User: My target is a type IV toxin-antitoxin system AbiEi family antitoxin domain-containing protein from Oscillibacter.

Target sequence: MLQAEKRSPAGLALWLAWQMGLQAREIAALTWDQVDFEAGVIRLEQREEPMTNAVRRLLWEERDSRPPQADPHVLLTEQSHKPLDLPRLSRLTRAALIRGGLEHVHLMDLRRDERRQSGDAALLERAAHGAVSRSEAMELLGLSRTAAYARLRRLTEEHRLIRVGGKYYLPGTVVPPEEQPTAVRNYLEQAGFAYRQEIARLLHVQPKQCTLILKRMVTSGQIAKQGQKYLPQEQKVE

Starting minibinder: NLSSSSPAGKAARIAALIQGIKDEIIKIPLRKIELAKYEEKNRRGPTEGLQDLVEMAKESIERAKREVPRLTRELEEAIASS

Structure prediction before any mutation:
Amino acid sequence: MLQAEKRSPAGLALWLAWQMGLQAREIAALTWDQVDFEAGVIRLEQREEPMTNAVRRLLWEERDSRPPQADPHVLLTEQSHKPLDLPRLSRLTRAALIRGGLEHVHLMDLRRDERRQSGDAALLERAAHGAVSRSEAMELLGLSRTAAYARLRRLTEEHRLIRVGGKYYLPGTVVPPEEQPTAVRNYLEQAGFAYRQEIARLLHVQPKQCTLILKRMVTSGQIAKQGQKYLPQEQKVE
Amino acid sequence: NLSSSSPAGKAARIAALIQGIKDEIIKIPLRKIELAKYEEKNRRGPTEGLQDLVEMAKESIERAKREVPRLTRELEEAIASS
Repeated sequence: MLQAEKRSPAGLALWLAWQMGLQAREIAALTWDQVDFEAGVIRLEQREEPMTNAVRRLLWEERDSRPPQADPHVLLTEQSHKPLDLPRLSRLTRAALIRGGLEHVHLMDLRRDERRQSGDAALLERAAHGAVSRSEAMELLGLSRTAAYARLRRLTEEHRLIRVGGKYYLPGTVVPPEEQPTAVRNYLEQAGFAYRQEIARLLHVQPKQCTLILKRMVTSGQIAKQGQKYLPQEQKVE
Repeated sequence: NLSSSSPAGKAARIAALIQGIKDEIIKIPLRKIELAKYEEKNRRGPTEGLQDLVEMAKESIERAKREVPRLTRELEEAIASS
């Protein structure tokens, strides 16, 4: 349905509400100086909204269809090429929705916050299968370098990702409890020895929890302790 | 009514075609400036977003290059119809 309305003022308004979450007054007042194609954002009074690839292409094509000296507003009437006021925006978008078979839908009904959340979910899903890098975020979401970094930084500040080196990981992605003894033994065999703090970082557990895990492993003979060092247990099967 | 066959309608159509040709011609160097900027930035730090901008700028240039001859032919026909 919205595909059929792509090249009309009403269609563009519907895409801005649907994909960008803009309010009707923001859509009606939008000017080309607020659209930063390079950064991939629409700059609003107190925020920047990342553009989806679909919206960026639609806005590019709308700008390209106009004389270079046209009115600076993004949305113009088809006949007189004047800015849309709110009543006219409402009428045009309502008529377009009725043509698409959505008689009970209004422009602002399309405005939802789940579109921004789907980008976060995509990054978290990618991290769930290993890690996510800024380059992958740029590719997955069609974001500029700046926008991808801002998104990943926010998720890290919210404790939904952990940055290690140049990559972002889910917190607690690391070792399920049933696999912790194997992870500790493998680490000690590779490293030769370790202190509790190193093993706590390996397992992503609190120091007290790490102490309990290591005590059980020493008591069960899976590892050895010498002073403050934990060591592989030497066992012979012959 | 300003049909293309009346003298006033013919003059209005010719003026509109001339302005349309000017508008399309001006777009070419503007989009070339944008293309060069996006290509340089994409070369230094490739992104899908910059690559899309490069492609869109190229498409815009090619569209304007097609539109200029098309409008010029319409202008010549409008002039010759007298």

Where does the binder sit?

Advisor: Two binder helices cover a target helix carrying R56, R57, W60, R63 and D64, and reach the target loops around E38 and P68. The structures are computer models, and all binding effects are predicted from them rather than measured.

User: What does E to Y at position 48 do?

Advisor: Binder E48, in the second helix, has no steady target contact. The variant scores level with the start, which remains the running best. Y48 rests against target P176 and binder D52 gains a salt bridge to target R57, apparently without net benefit.

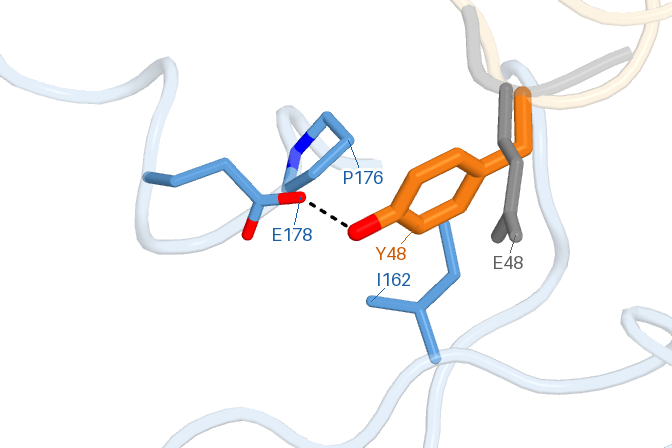
E to Y at position 48 near target I162, P176 and E178, with the old binder overlaid on the new pose, the old side chain gray, the new orange and target residues blue. Here and below, any dashes link polar atoms that lie close in one sampled model; the text follows the consensus of the predictions, so the two can differ.

User: And E to H at position 34 with Y to S at position 38?

Advisor: Binder E34 forms a salt bridge with target R63, and binder Y38 lies against target W60. The predicted effect is neutral, so neither change is kept. H34 hydrogen-bonds to target E38 and R63 and contacts W60, while S38 only grazes target E38. The new contacts may offset the losses, which include salt bridges from binder K41 and E59.

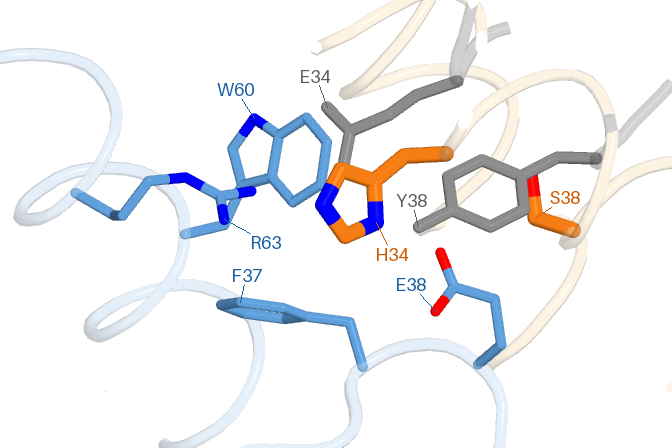
E to H at position 34 and Y to S at position 38, beside target E38, W60 and R63.

User: What about Y to F at position 38 with M to F at position 56?

Advisor: Both old residues touch target W60, and binder M56 also touches target R57. This scores about even with the running best and is set aside. F38 still meets W60, suggesting the hydroxyl is dispensable, and F56 adds contact with target R56.

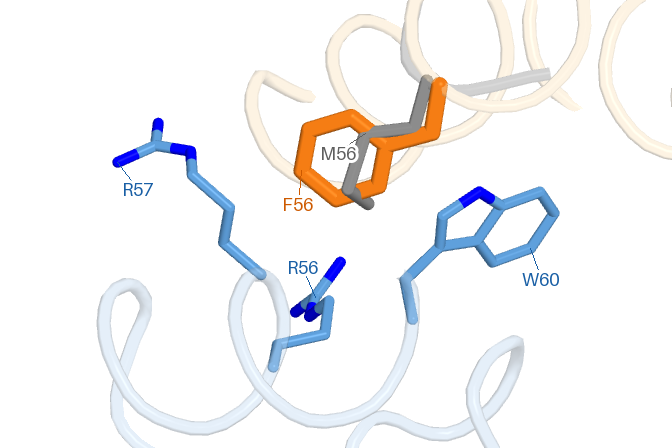
M to F at position 56, with target R56, R57 and W60.

User: And M to W at position 56?

Advisor: Replacing the methionine that lies on target R57 and W60 makes little predicted difference, so the start stays. The larger ring also reaches target R56, but extra contact evidently need not improve a design.

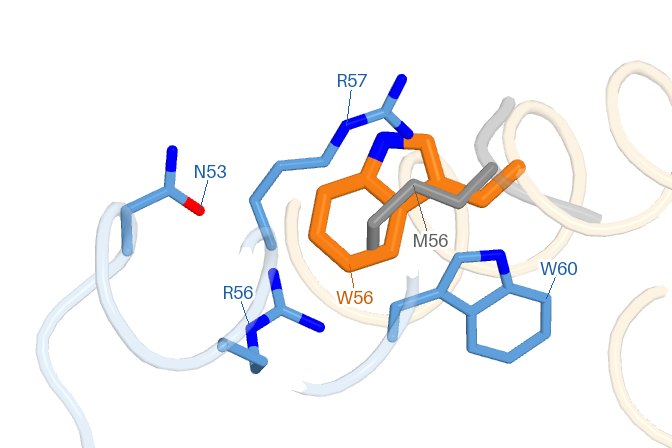
M to W at position 56, among target N53, R56, R57 and W60.

User: How about L to F at position 53 with R to H at position 63?

Advisor: Binder L53 nestles against target F37, R56 and W60, while binder R63 pairs with target D64. The variant scores far below the running best and has no reliable modelled placement. Crowding by the ring or loss of the salt bridge could be responsible.

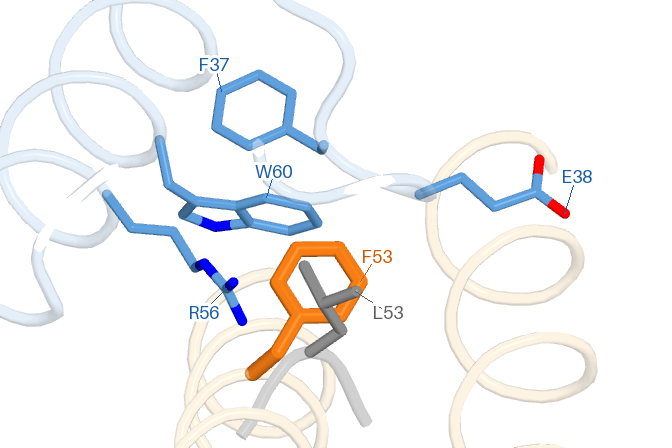
L to F at position 53, near target F37, E38, R56 and W60.

User: What of E to G at position 34 with M to Y at position 56?

Advisor: Binder E34 pairs with target R63, and the methionine covers target R57 and W60. The predicted effect is strongly negative, and the new contacts are uncertain. Glycine removes a charge pair and may loosen the helix, though the tyrosine could contribute too.

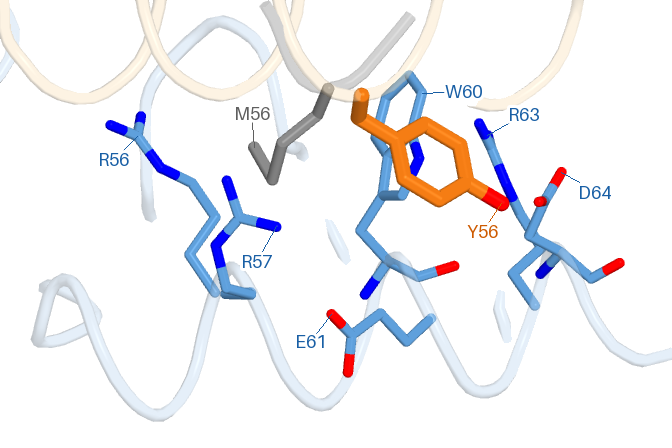
M to Y at position 56, overlaid on the earlier pose near target R56, R57 and W60.

User: And Y to R at position 38 with A to G at position 57?

Advisor: Both old residues lean on target W60. This step scores below the running best. Binder R38 keeps that contact but approaches the like-charged target R63, and G57 scarcely reaches W60. Repulsion, poorer packing or a more flexible helix could each explain it.

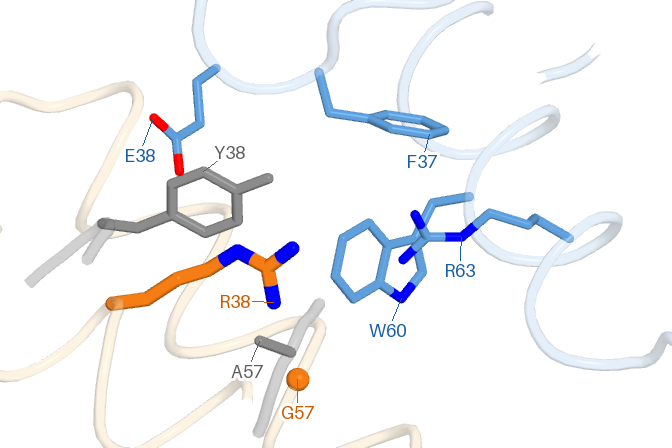
Y to R at position 38 and A to G at position 57, around target W60 and R63.

User: What about R to Q at position 31 with M to Q at position 56?

Advisor: Binder R31 touches target W60 and forms a salt bridge with D64, despite sitting near target R63. The methionine touches target R57 and W60. The pair scores far below the running best, with no dependable pose. Glutamine probably replaces neither the charge nor the nonpolar surface, but this step cannot separate the two.

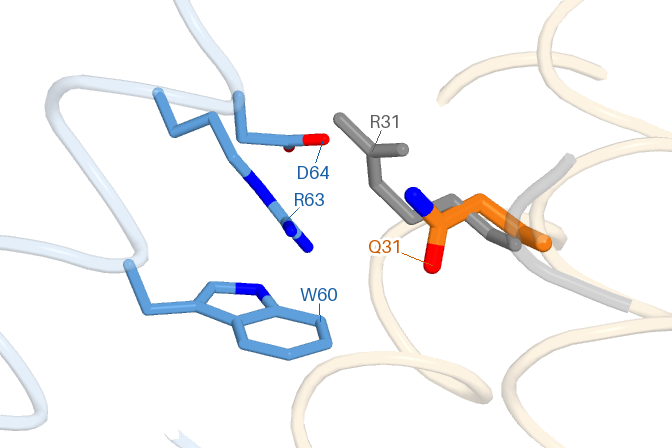
R to Q at position 31, overlaid on the earlier pose beside target W60, R63 and D64.

User: And R to N at position 31 with T to S at position 47?

Advisor: R31 contacts target W60 and D64, whereas T47, in a binder loop, has no steady partner. A large negative effect is predicted, and the binder's placement is unresolved. Losing arginine's reach and charge seems the likelier cause, though it is not isolated.

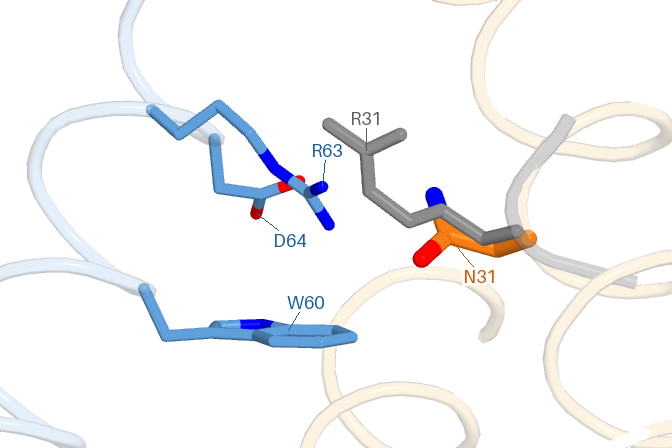
R to N at position 31, overlaid on the earlier pose beside target W60, R63 and D64.

User: How about I to E at position 26 with G to I at position 49?

Advisor: Binder I26 rests on target P68, and the backbone of binder G49 hydrogen-bonds to target R56. This scores above the start and becomes the running best, carrying both changes forward. E26 only brushes P68, while I49 packs against target R56. Added packing or a steadier helix without glycine may help, but neither change can be credited alone.

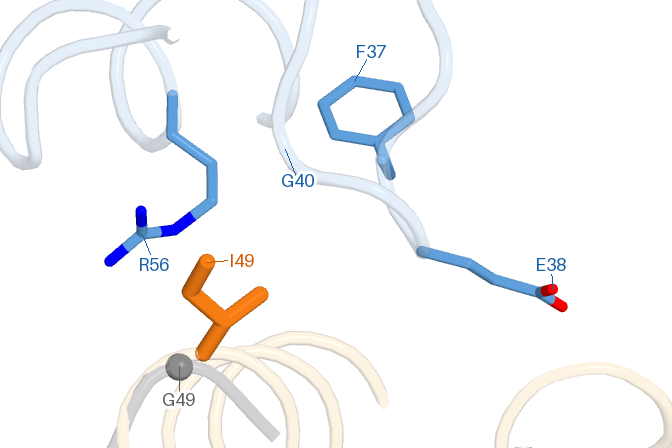
G to I at position 49, near target F37, E38, G40 and R56.

User: From there, what about D to S at position 52 with L to F at position 53?

Advisor: Binder D52 now forms a salt bridge with target R56, and L53 touches target F37 and W60. The predicted effect is strongly negative, leaving no trustworthy pose. Both F53 variants fare badly, hinting at limited room, but each also removes a salt bridge.

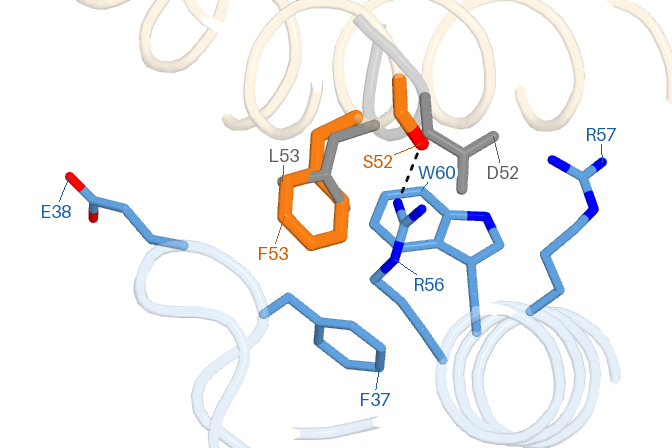
D to S at position 52 and L to F at position 53, beside target F37, R56 and W60.

User: And R to N at position 31 with D to Q at position 52?

Advisor: The old residues pair with target D64 and R56, respectively. The variant scores far below the running best and cannot be placed reliably. Neutral amides presumably cannot stand in for one or both charges.

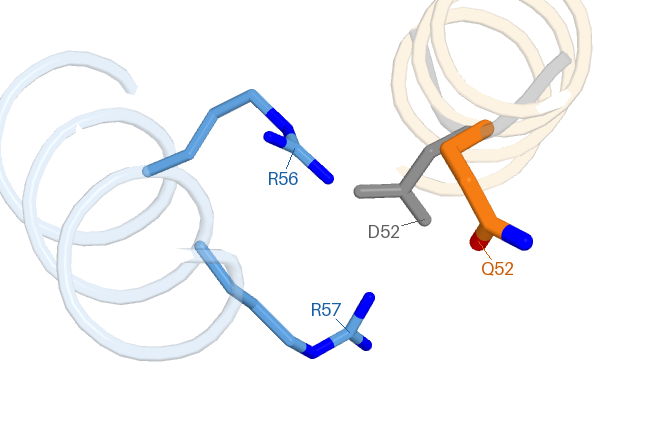
D to Q at position 52, overlaid on the earlier pose near target R56 and R57.

User: What does S to M at position 60 do?

Advisor: Binder S60 hydrogen-bonds to target W60 and D64. This change alone scores far below the running best. No convincing pose emerges, perhaps because methionine lacks the hydroxyl and is too bulky for the spot.

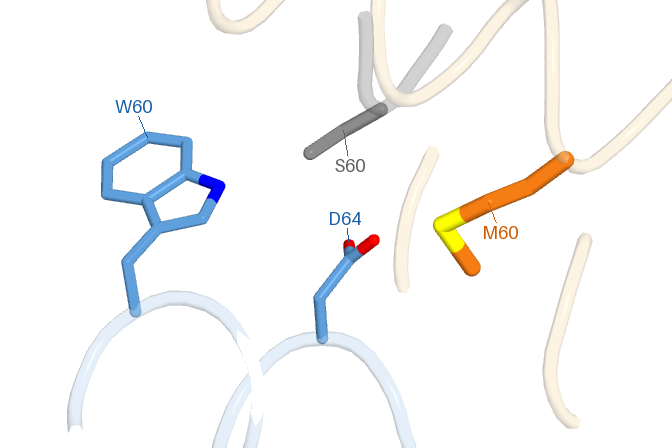
S to M at position 60, overlaid on the earlier pose beside target W60 and D64.

User: And M to Q at position 56?

Advisor: The methionine still lies across target R57 and W60. The predicted effect is large and negative, with contacts unresolved. Glutamine is similar in length but polar, so this patch probably needs a hydrophobic partner.

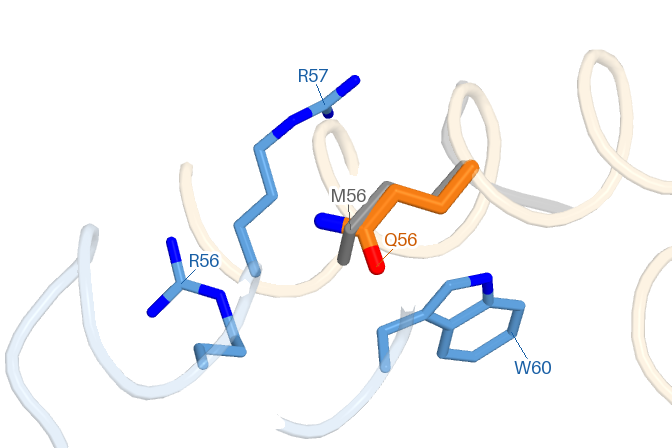
M to Q at position 56, overlaid on the earlier pose near target R56, R57 and W60.

User: What about M to W at position 56 on this design?

Advisor: It replaces that same methionine on target R57 and W60. The predicted effect is positive, making this the running best. Binder W56 spans target R56, R57 and W60, while binder I49 leaves target R56. The broad ring plausibly suits flat arginine and tryptophan surfaces. Since the change is neutral on the starting design, its benefit seems to depend on E26, I49 or both; the contacts do not show why.

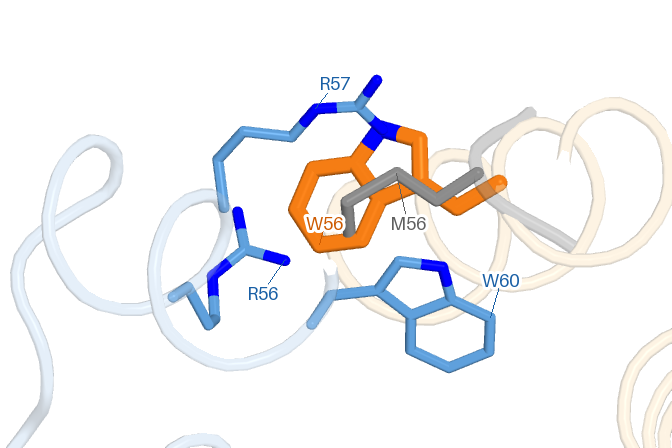
M to W at position 56, with target R56, R57 and W60.

User: And S to D at position 3 with S to D at position 5?

Advisor: Both serines sit in a binder loop without steady target contact. The variant roughly ties the running best and is not kept. The aspartates find no lasting partner either, probably because they lie away from the interface.

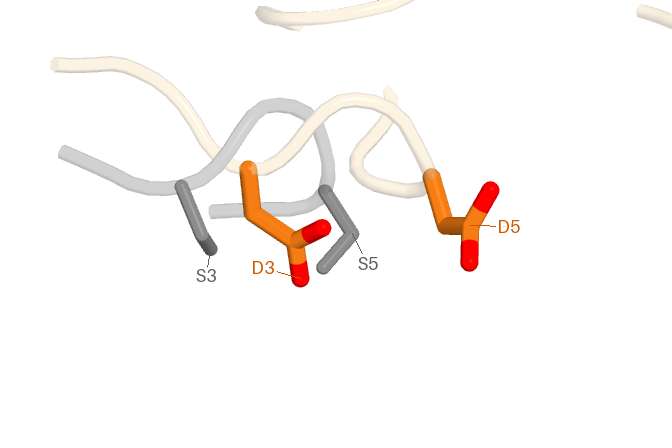
S to D at positions 3 and 5, with no target residue close enough to draw.

User: Which design is best overall?

Advisor: The one with binder E26, I49 and W56 scores far above the start, with a confidently predicted interface.

Its sequence: NLSSSSPAGKAARIAALIQGIKDEIEKIPLRKIELAKYEEKNRRGPTEILQDLVEWAKESIERAKREVPRLTRELEEAIASS

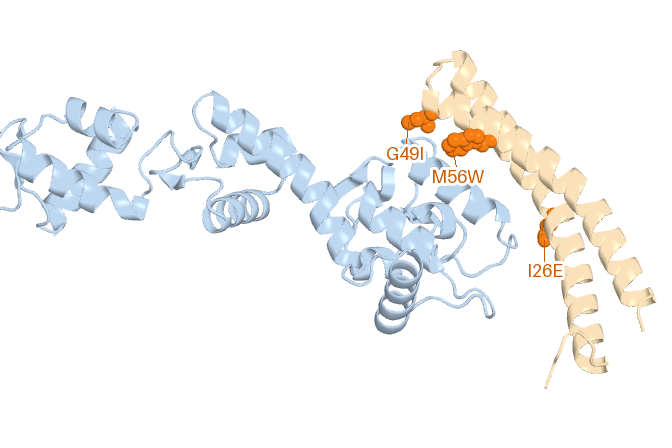
The whole final complex, with the target pale blue, the binder pale orange and side chains differing from the start as orange spheres.

User: What does this target want from a binder?

Advisor: The predictions favor hydrophobic packing around target W60 from binder Y38, L53, W56 and A57, with tryptophan preferred at 56 when E26 and I49 are present. They also favor a small hydrogen-bonding residue at binder position 60.

Complementary charges surround that core: binder R31 and R63 meet target D64, binder K37 and K41 meet target E38, and binder E34, D52 and E59 meet target R63, R56 and R57, respectively. Binder D23, K27 and L30 cover target P68.

The clearest things to avoid are polar glutamine at binder position 56 and bulky methionine at 60. Paired changes also argue, less directly, against phenylalanine at 53, neutral residues at 31 or 52, arginine at 38, and glycine at 34 or 57.